Researcher: The chemical problem here is a mixed surface. Lysines and acids sit side by side along helices and strands, with greasy and aromatic patches between them. A binder has to answer both charges without burying one unpaired, and still cover the oily parts. The target is S-adenosylmethionine decarboxylase proenzyme from Eubacteriales, possibly one domain of it, and the binder is an antibody Fv.

The target sequence: MKYSGYHLVIDLFGCNFDQLENTEYIIEMLKKLARALDTKIVAKAFHKFHPQGFSGALIISESHITIHTWPEDAYIGIDIFTCSKCFDPRKIVAYLKENLIFKKVEIKEILRGKID
The starting Fv, heavy chain (HC) and light chain (LC): VH: EVQLQQSGPELVQPGASVKISCKTSGYTFDFDFEHWVKQSHGKSLEWIGGILVELDIYSYKQSFKDKATLTVDKSSSTAYMELNSLTSEDSAVYYCATNIFAYWGQGTLVTVSA VL: DILLTQSPAILSVSPGERVSFSCRASQSIRNSLHWFQQRINGSPRLLIEYAEKRKSGIPSRFSGSGSGTDFTLTINSVESEDIADYYCQQLFFKPRTFGSGTKLEIK

Structure prediction before any mutation:
């Protein structure tokens, strides 16, 4: 059984409002995450919302990383998509715990593009 | 090689304004903050603020919000900081920095004297 | 604002000695602490990022450790070129703040 892609869908709950509104920190944290995944950033798109919230997308060598923050809901949604199963979800959670304030994480692993 | 070249020393009178430049070469602003830091003689470093032009984000330490104005000219890769209403308390070396403080300018001495 | 308290204010050591610099945050900043060296008349130089990650080009005698509120920069065997002021910095909470600094002197 082969798949073209591996998709992590990550929800973080009980986040800290002021941290999510610290746009400089969120951008630095995303760049750090890409380095921790041993990937190169090839393109970036970011948008800061009024009165609060942030969306970011990084195109990385084999995949992408996206983030969407809802400070008013103490929530972050993160997507990581890759062309193969090269990421360890436990490593990603460890990095998130070290860099973000949250009470609960939920992860879904989705296999994309079934072959055969 | 990345270099941040700051404008030269300034000797100014109280009440005047000064505009310090920081030209970046070998590095292009690309969702990186350009930061400014104050260091009074014999004292620690104090973050003044930073700018990320692509998102129109200007972040200032509250104590500098009415003192400093940060701008960037992307066509010349030059960041600017203007300090207004100068007093002796503003006499310091001012640094620019970017790439999460991995690259620093050489510093600009501002001396406010009668 | 997060207060970063560095101690002691001055360290005096002999060449070849092991020296440690302390930085304490007023509340937990996880591993979001960076260390800088500033030689006399020089610009700050990033040594350690995220508490423990030594920057490329920094001598291996420099190391960092800690998390939460207590952080340490260590020079395993001090050399005369290490005479400088040392600062910690955080951004885990806005605004970005620097510590009070520790001056290293060689006896």
């Amino acid at each position: 059984m082969k798949y073209s892609g591996y998709h992590l869908v990550i929800d973080l709950f009980g986040c800290n409002f002021d941290q999510l509104e610290n746009t400089e920190y969120i951008i630095e944290m995303l760049k750090k995450l890409a380095r921790a995944l041993d990937t190169k950033i090839v393109a970036k798109a970011f948008h800061k919302f009024h009165p609060q919230g942030f969306s970011g997308a990084l195109i990385i060598s084999e995949s992408h990383i996206t983030i969407h923050t809802w400070p008013e809901d103490a929530y972050i949604g993160i997507d990581i998509f890759t062309c193969s199963k090269c990421f360890d979800p436990r490593k990603i959670v460890a990095y998130l715990k070290e860099n973000l304030i949250f009470k609960k994480v939920e992860i879904k692993e989705i296999l994309r593009g079934k072959i055969d | 090689e990345v270099q941040l070249q700051q404008s030269g020393p300034e000797l100014v009178q109280p009440g005047a304004s000064v505009k310090i430049s920081c030209k970046t070469s070998g590095y292009t602003f690309d969702f990186d903050f350009e930061h400014w830091v104050k260091q009074s003689h014999g004292k620690s470093l104090e973050w003044i603020g930073g700018i990320l032009v692509e998102l129109d984000i200007y972040s200032y330490k509250q104590s500098f919000k009415d003192k400093a104005t940060l701008t960037v000219d992307k066509s010349s890769s030059t960041a600017y900081m203007e300090l207004n209403s100068l007093t002796s308390e503003d006499s310091a070396v001012y640094y620019c920095a970017t790439n999460i403080f991995a690259y620093w300018g050489q510093g600009t001495l501002v001396t406010v004297s009668a | 604002d997060i207060l970063l308290t560095q101690s002691p204010a001055i360290l005096s050591v002999s060449p070849g000695e092991r020296v440690s610099f302390s930085c304490r945050a007023s509340q937990s900043i996880r591993n979001s602490l960076h260390w800088f060296q500033q030689r006399i008349n020089g610009s700050p130089r990033l040594l350690i990022e995220y508490a423990e990650k030594r920057k490329s080009g920094i001598p291996s005698r420099f190391s960092g450790s800690g998390s939460g509120t207590d952080f340490t920069l260590t020079i395993n065997s001090v050399e005369s070129e290490d005479i400088a002021d040392y600062y910690c910095q955080q951004l885990f909470f806005k605004p970005r703040t620097f510590g009070s600094g520790t001056k290293l002197e060689i006896k």

Modeller: Residues are counted sequentially along each chain. Everything said here about structure or binding is computed, not measured: each mutation's effect is read from how a structure prediction model rates the interface.

Researcher: Start in the third LC loop, with leucine 91 to isoleucine and phenylalanine 93 to serine. LC Leu91 offers a backbone hydrogen bond to target Asn22, and LC Phe93 rests against target Ile101. What happens?

Modeller: Predicted affinity stays level, so the starting design remains the incumbent. LC Ile91 keeps the backbone bond to Asn22, while LC Ser93 only grazes that residue. The ring at 93 is probably dispensable, since its greasy contact disappears at no visible cost.

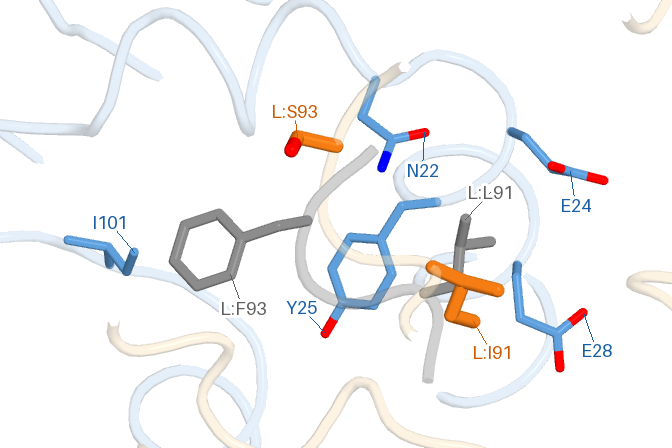
LC leucine 91 to isoleucine and phenylalanine 93 to serine, old side chains gray and new ones orange, near target Asn22, Glu24, Tyr25, Glu28 and Ile101 in blue. These views use one predicted model apiece and draw its polar contacts as dashes; some don't hold up in repeat predictions, and the text doesn't count them.

Researcher: Next door, take LC phenylalanine 92 to tyrosine with LC lysine 94 to arginine. Phe92 covers target Gln19, Tyr25, Asn99 and Ile101; Lys94 merely brushes Asn22.

Modeller: This variant is predicted to bind worse, and the incumbent stays. LC Tyr92 keeps only Tyr25 and Ile101. LC Arg94 lies against Asn22 and forms a salt bridge with target Glu24, but that added charge pairing apparently doesn't make up for whatever else is lost.

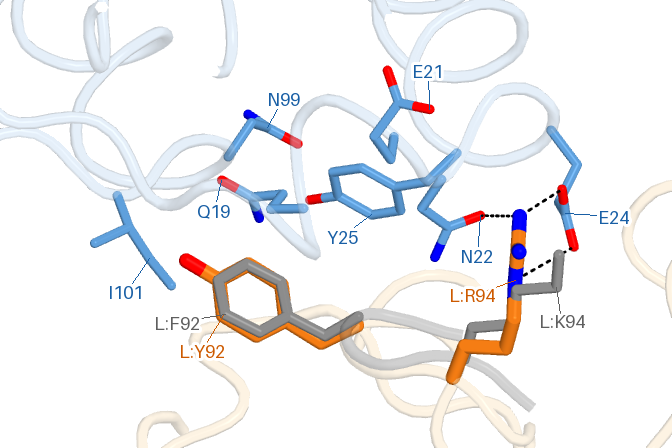
LC phenylalanine 92 to tyrosine and lysine 94 to arginine, with target Gln19, Glu21, Asn22, Glu24, Tyr25, Asn99 and Ile101.

Researcher: Now the first HC loop: aspartate 30 to glutamate and phenylalanine 33 to isoleucine. HC Asp30 has a salt bridge with target Lys44, and HC Phe33 sits on target Glu24.

Modeller: The pair is predicted to impair binding, so it is not carried forward. HC Glu30 retains the negative charge, yet its contact with Lys44 becomes a backbone hydrogen bond in place of the salt bridge. HC Ile33 still lies on Glu24. The lost charge pairing may contribute, though the two mutations can't be separated.

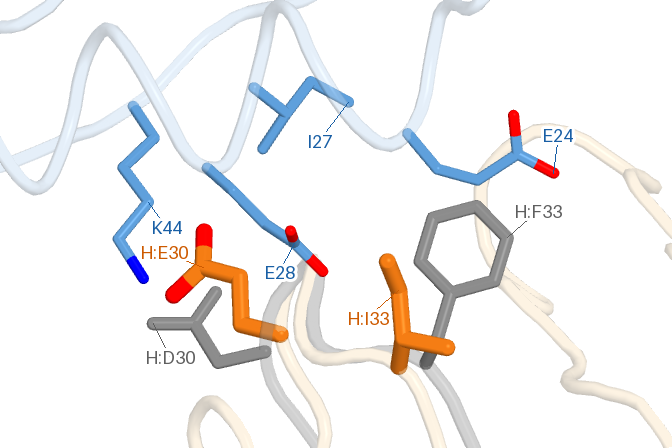
HC aspartate 30 to glutamate and phenylalanine 33 to isoleucine, with target Glu24, Ile27, Glu28 and Lys44.

Researcher: What about shrinking that same HC position, phenylalanine 33 to alanine, together with LC arginine 30 to lysine? The LC Arg30 side chain hydrogen-bonds to the backbone of target Lys97 and lies along Glu98.

Modeller: This variant outperforms the incumbent in silico and replaces it. HC Ala33 now makes a backbone hydrogen bond to Glu24. HC Phe31 reaches target Ile27, and HC Ile100 moves from Glu28 to Glu24. LC Lys30 keeps its old contacts and adds a bond to the backbone of Leu100. Removing bulk at HC 33 may let its neighbours settle closer, but the credit remains shared.

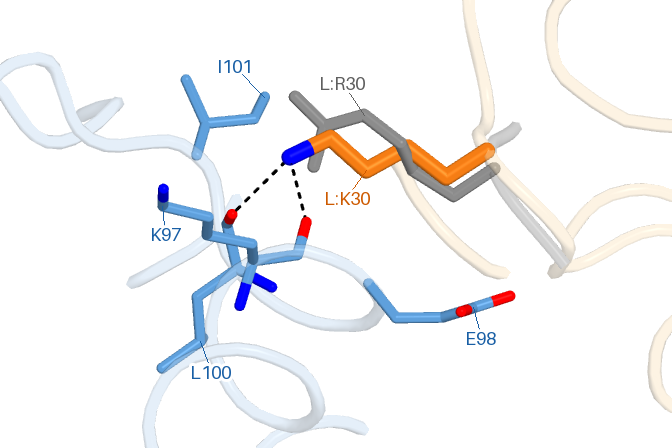
LC arginine 30 to lysine, with target Lys97, Glu98, Leu100 and Ile101.

Researcher: With those two mutations in place, try LC serine 32 to methionine and LC phenylalanine 92 to tyrosine. Ser32 lightly meets target Tyr25; Phe92 now covers Gln19, Tyr25 and Ile101.

Modeller: Predicted affinity falls sharply, and the incumbent holds. The binder shifts on the target. LC Met32 leans on Tyr25, but LC Tyr92 is left with slight contact to Asn16 and Ile101, and LC Lys30 and LC Asn31 lose their contacts with Glu98. The longer Met32 may crowd the loop, though the shared change at 92 clouds that reading.

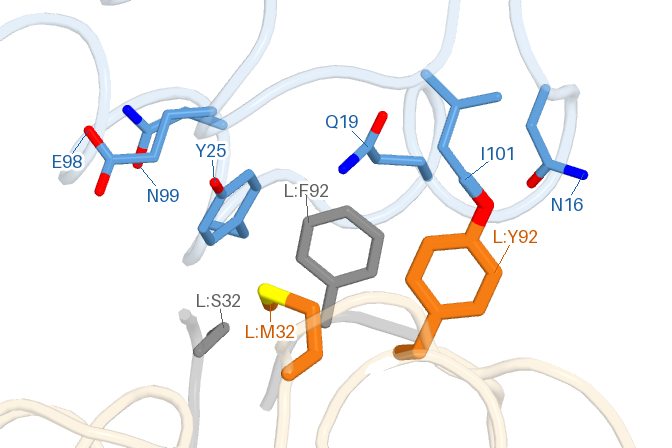
LC serine 32 to methionine and phenylalanine 92 to tyrosine, with target Asn16, Gln19, Tyr25, Glu98, Asn99 and Ile101.

Researcher: Return to LC 91, this time leucine to phenylalanine, alongside LC proline 95 to leucine. Leu91 has its backbone bond to Asn22; Pro95 has no steady target contact.

Modeller: The model is more confident in this one: it is predicted to improve binding, and it becomes the incumbent. LC Phe91 preserves the backbone bond and adds contact with target Tyr25. LC Leu95 still touches nothing on the target. HC Ala33 trades its backbone bond for packing against Glu24, where HC His35 joins it, and HC Ile100 also regains Glu28. The added aromatic contact may help, but nothing here isolates it from the change at 95.

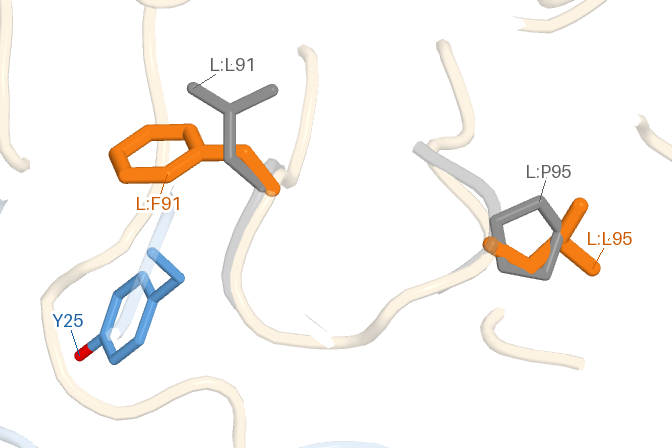
LC leucine 91 to phenylalanine and proline 95 to leucine, with target Tyr25.

Researcher: On this new incumbent, consider LC serine 32 to asparagine and LC phenylalanine 93 to tyrosine. Ser32 hydrogen-bonds to target Tyr25. Phe93 lies on Ile101 and gives Asn22 a backbone bond.

Modeller: The two designs are predicted to bind about equally, so nothing changes hands. LC Asn32 loses the bond and just skims Tyr25. LC Tyr93 keeps its earlier contacts and spreads onto Asn16 and Asp18. A second ring at 93 is evidently tolerated, perhaps because this edge has room for it.

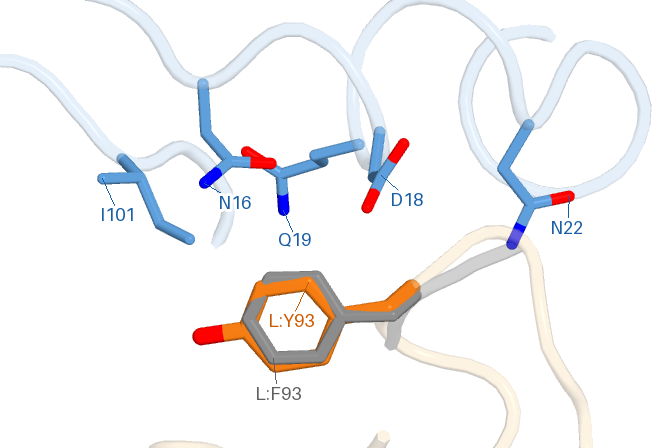
LC phenylalanine 93 to tyrosine, with target Asn16, Asp18, Gln19, Asn22 and Ile101.

Researcher: Would more aromatic surface help? The mutations are HC leucine 52 to tyrosine, where Leu52 rests on target Glu24, and LC phenylalanine 92 to tryptophan, where Phe92 covers Gln19, Tyr25 and Ile101 and bonds to Asn22 through its backbone.

Modeller: The variant underperforms in silico, leaving the incumbent in place. HC Tyr52 gains Ile27, and LC Trp92 gains Asn99 and Leu100 but gives up Gln19. Meanwhile HC Phe31 loses Ile27 and LC Lys30 loses Glu98. The larger rings may be displacing useful neighbours.

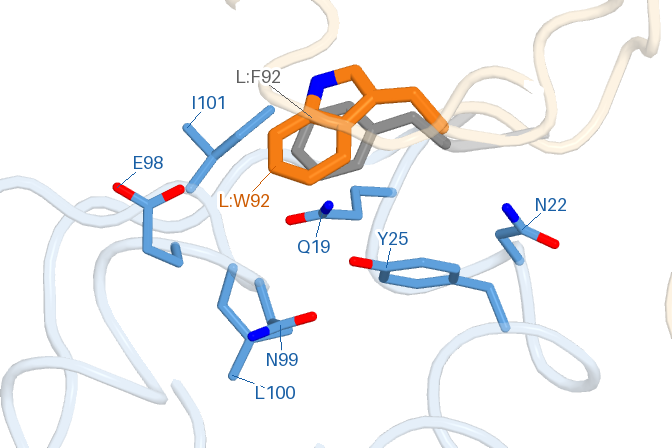
LC phenylalanine 92 to tryptophan, with target Gln19, Asn22, Tyr25, Glu98, Asn99, Leu100 and Ile101.

Researcher: Then a charge on the HC side: leucine 55 to glutamate, with LC lysine 94 to asparagine. HC Leu55 sits against target Phe46; LC Lys94 lies along Glu21 and Asn22.

Modeller: It is much less likely to bind, by the model, and is dropped. HC Glu55 still touches Phe46. LC Asn94 makes a backbone bond to Asp18 but no longer meets Glu21. A likely cost is setting a charged group against a greasy ring, though losing Lys94 may matter too.

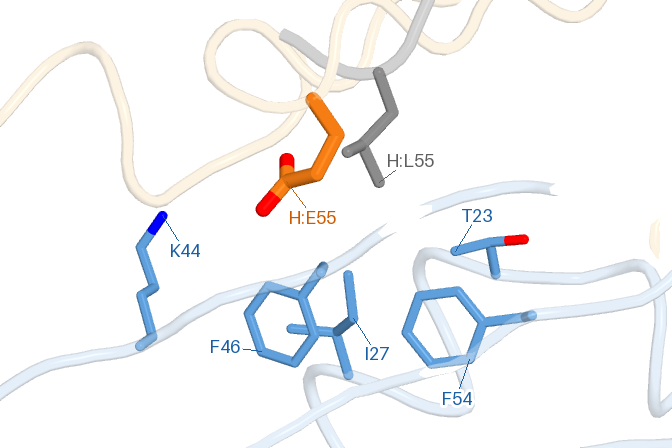
HC leucine 55 to glutamate, with target Thr23, Ile27, Lys44, Phe46 and Phe54.

Researcher: How about a small polar group at HC 33, alanine to serine, plus LC tyrosine 50 to threonine? Ala33 packs against Glu24, and LC Tyr50 covers target Lys32.

Modeller: A large predicted loss; the incumbent survives. HC Ser33 actually gains a side-chain hydrogen bond to Glu24 while keeping its packing. LC Thr50, being shorter, hardly reaches Lys32. That lost reach is one plausible cause, but the contacts don't fully explain so large a drop.

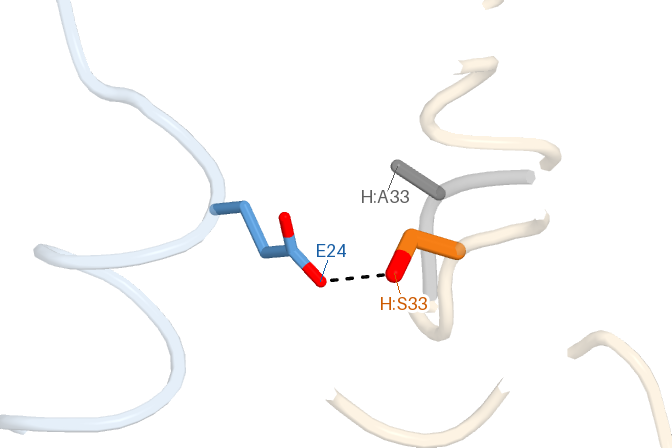
HC alanine 33 to serine, with target Glu24.

Researcher: Two tryptophans next: HC isoleucine 57, which lies on target Thr23 and Lys48, and LC lysine 94, which lies on Glu21 and Asn22.

Modeller: Predicted affinity falls, and neither mutation is kept. HC Trp57 holds the same two contacts. LC Trp94 bonds to Asp18 through both backbone and side chain and keeps Asn22, but abandons Glu21. Swapping a positive charge for a neutral ring beside acidic residues may be unfavourable.

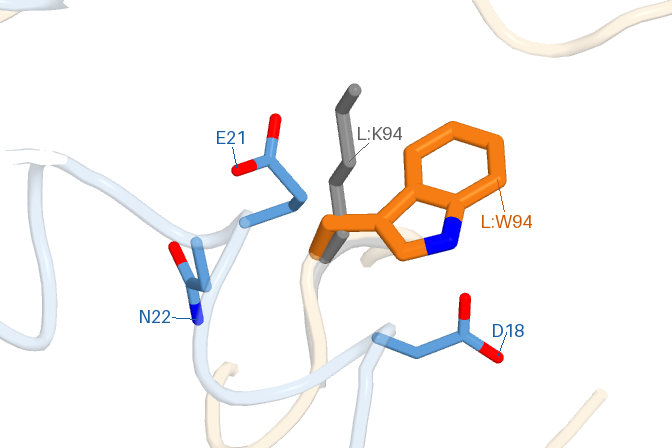
LC lysine 94 to tryptophan, with target Asp18, Glu21 and Asn22.

Researcher: Can the LC edges be made less demanding, with tyrosine 50 to glutamine and arginine 96 to valine? Tyr50 covers Lys32; Arg96 has a salt bridge with Glu24 and a hydrogen bond to Asn22.

Modeller: No real change is predicted, so the incumbent stands. LC Gln50 hydrogen-bonds to Lys32, whereas LC Val96 makes no steady target contact. The model seems able to spare the charge at 96, perhaps because other binder residues still cover Glu24.

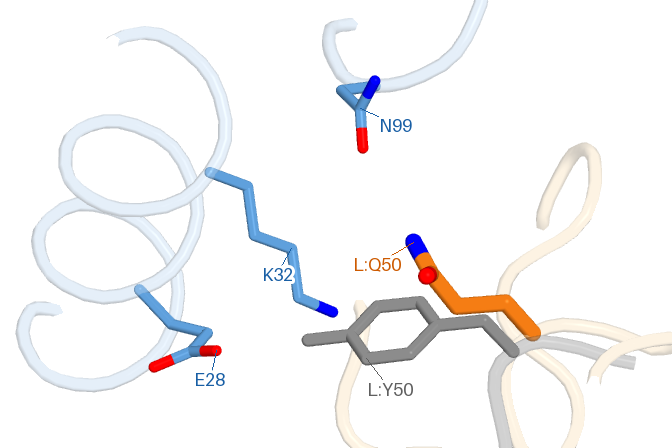
LC tyrosine 50 to glutamine, with target Glu28, Lys32 and Asn99.

Researcher: Now trim two rings: HC phenylalanine 31 to valine and LC phenylalanine 92 to serine. HC Phe31 spans target Ile27, Lys44 and Phe46; LC Phe92 has the contacts described before.

Modeller: Surprisingly, it comes out level with the incumbent, which is retained. HC Val31 has only faint contact with Ile27, Lys31 and Phe46. LC Ser92 keeps the backbone bond to Asn22 and touches Tyr25, while LC Lys30 extends to Leu100 and Ile101. Those new contacts may offset some of the lost ring surface.

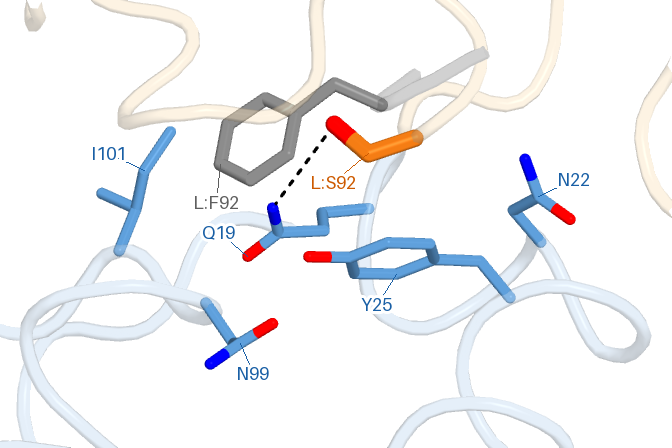
LC phenylalanine 92 to serine, with target Gln19, Asn22, Tyr25, Asn99 and Ile101.

Researcher: Does LC 91 need its ring? Take phenylalanine 91 to glutamine with arginine 96 to tyrosine. Phe91 touches Tyr25 and bonds to Asn22 by its backbone; Arg96 pairs with Glu24 and bonds to Asn22.

Modeller: Neither gain nor loss is predicted, and the incumbent remains. LC Gln91 keeps the backbone bond but drops Tyr25. LC Tyr96 hydrogen-bonds to both Asn22 and Glu24. Polar bonding can probably stand in for the charge at 96.

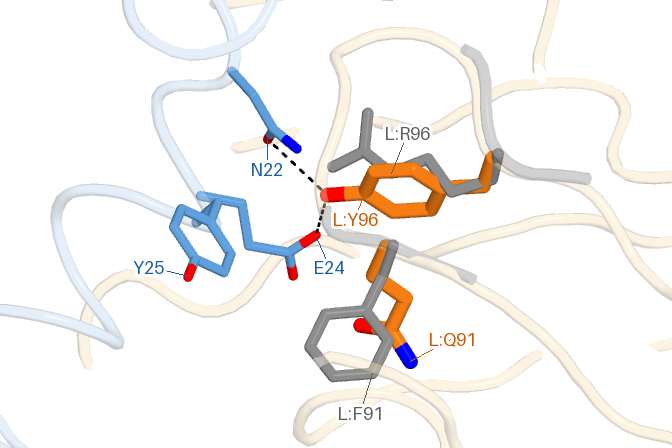
LC phenylalanine 91 to glutamine and arginine 96 to tyrosine, with target Asn22, Glu24 and Tyr25.

Researcher: And gentler swaps, LC tyrosine 50 to phenylalanine and LC phenylalanine 92 to leucine, at the Lys32 and Gln19–Tyr25–Ile101 contacts?

Modeller: The model rates the variant on a par with the incumbent, so there is no replacement. LC Phe50 still covers Lys32, and LC Leu92 reproduces every contact of Phe92. Greasy bulk appears sufficient at both places, without a hydroxyl at 50 or a ring at 92.

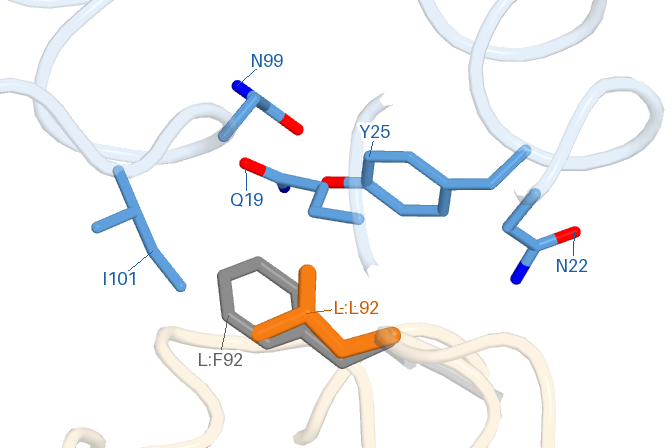
LC phenylalanine 92 to leucine, with target Gln19, Asn22, Tyr25, Asn99 and Ile101.

Researcher: What if two charges go: HC aspartate 30 to alanine and LC lysine 30 to methionine? Asp30 has salt bridges with target Lys31 and Lys44 and a backbone bond to Lys31. The Lys30 side chain bonds to the backbone of Lys97 and lies on Glu98.

Modeller: Predicted binding holds steady, with no new incumbent. HC Ala30 has no steady contact, but HC Asp32 picks up a salt bridge with Lys31. LC Met30 moves onto Asn99, Leu100 and Ile101. The replacement charge pair and greasy contacts plausibly balance the losses.

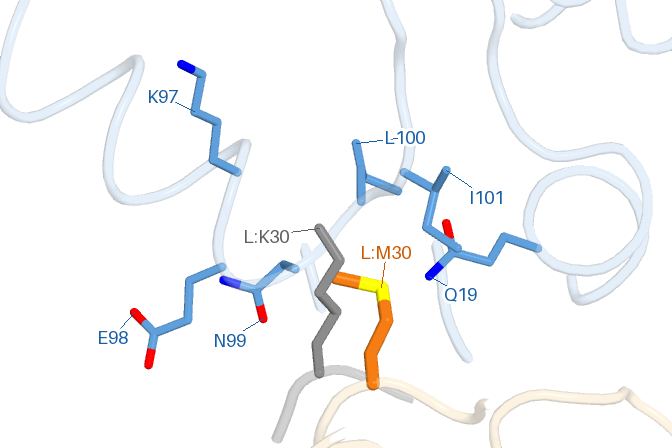
LC lysine 30 to methionine, with target Gln19, Lys97, Glu98, Asn99, Leu100 and Ile101.

Researcher: Consider HC phenylalanine 31 to isoleucine with HC leucine 52 to aspartate. Phe31 spans Ile27, Lys44 and Phe46; Leu52 rests on Glu24.

Modeller: This one is less likely to bind, by the model. HC Ile31 and HC Asp52 both end up without steady target contact, despite a new salt bridge from HC Asp32 to Lys31. An acid at 52 would face the like charge of Glu24, which may explain its withdrawal.

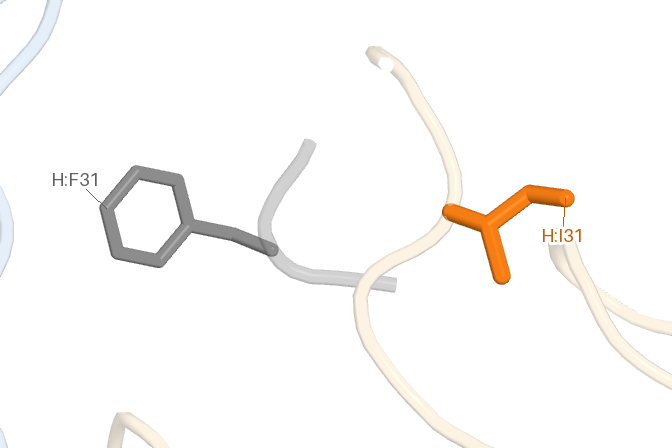
HC phenylalanine 31 to isoleucine, with the old binder laid onto the new pose and no target residue close enough to be drawn.

Researcher: So which design stands at the end?

Modeller: The incumbent with HC Ala33 and LC Lys30, Phe91 and Leu95. It is predicted to bind far better than the starting Fv, and its modelled interface is confident.

The final Fv: VH: EVQLQQSGPELVQPGASVKISCKTSGYTFDFDAEHWVKQSHGKSLEWIGGILVELDIYSYKQSFKDKATLTVDKSSSTAYMELNSLTSEDSAVYYCATNIFAYWGQGTLVTVSA VL: DILLTQSPAILSVSPGERVSFSCRASQSIKNSLHWFQQRINGSPRLLIEYAEKRKSGIPSRFSGSGSGTDFTLTINSVESEDIADYYCQQFFFKLRTFGSGTKLEIK

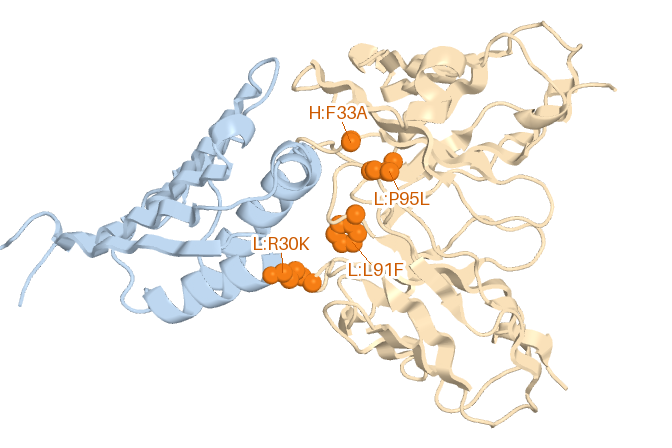
The whole final complex, target pale blue and binder pale orange, with the side chains that differ from the start as orange spheres.

Researcher: What does this target want from a binder?

Modeller: The predictions favor a small, nonpolar residue at HC 33 beside Glu24: alanine arrives with a gain, while isoleucine and serine sit in losing pairs. HC 52 and 55 are best left greasy, over Glu24 and Phe46, since the acids tried there accompany losses. HC 57 suits isoleucine better than tryptophan, as far as one paired variant can show.

On the light chain, position 30 works with lysine reaching the Lys97 backbone and Glu98, though methionine holds level in company. Lysine 94, near Glu21, is worth keeping: arginine, asparagine and tryptophan all appear in weaker variants. Position 92 accepts leucine and even serine, while tyrosine and tryptophan coincide with losses. Position 50 should still reach Lys32, which phenylalanine and glutamine do and threonine hardly does. Small polar residues suit 32 better than methionine.

Other places are forgiving. LC 93 and 96 tolerate quite different side chains, and LC 91 keeps its backbone bond to Asn22 throughout. Phenylalanine there comes with a gain, but glutamine later matches it. HC Asp30 can be spared when Asp32 takes over the pairing with Lys31.

Avoid, then, acids against Phe46 or Glu24, and extra bulk where the fit is already close. Every variant pairs two mutations, so these remain leanings, not isolated effects.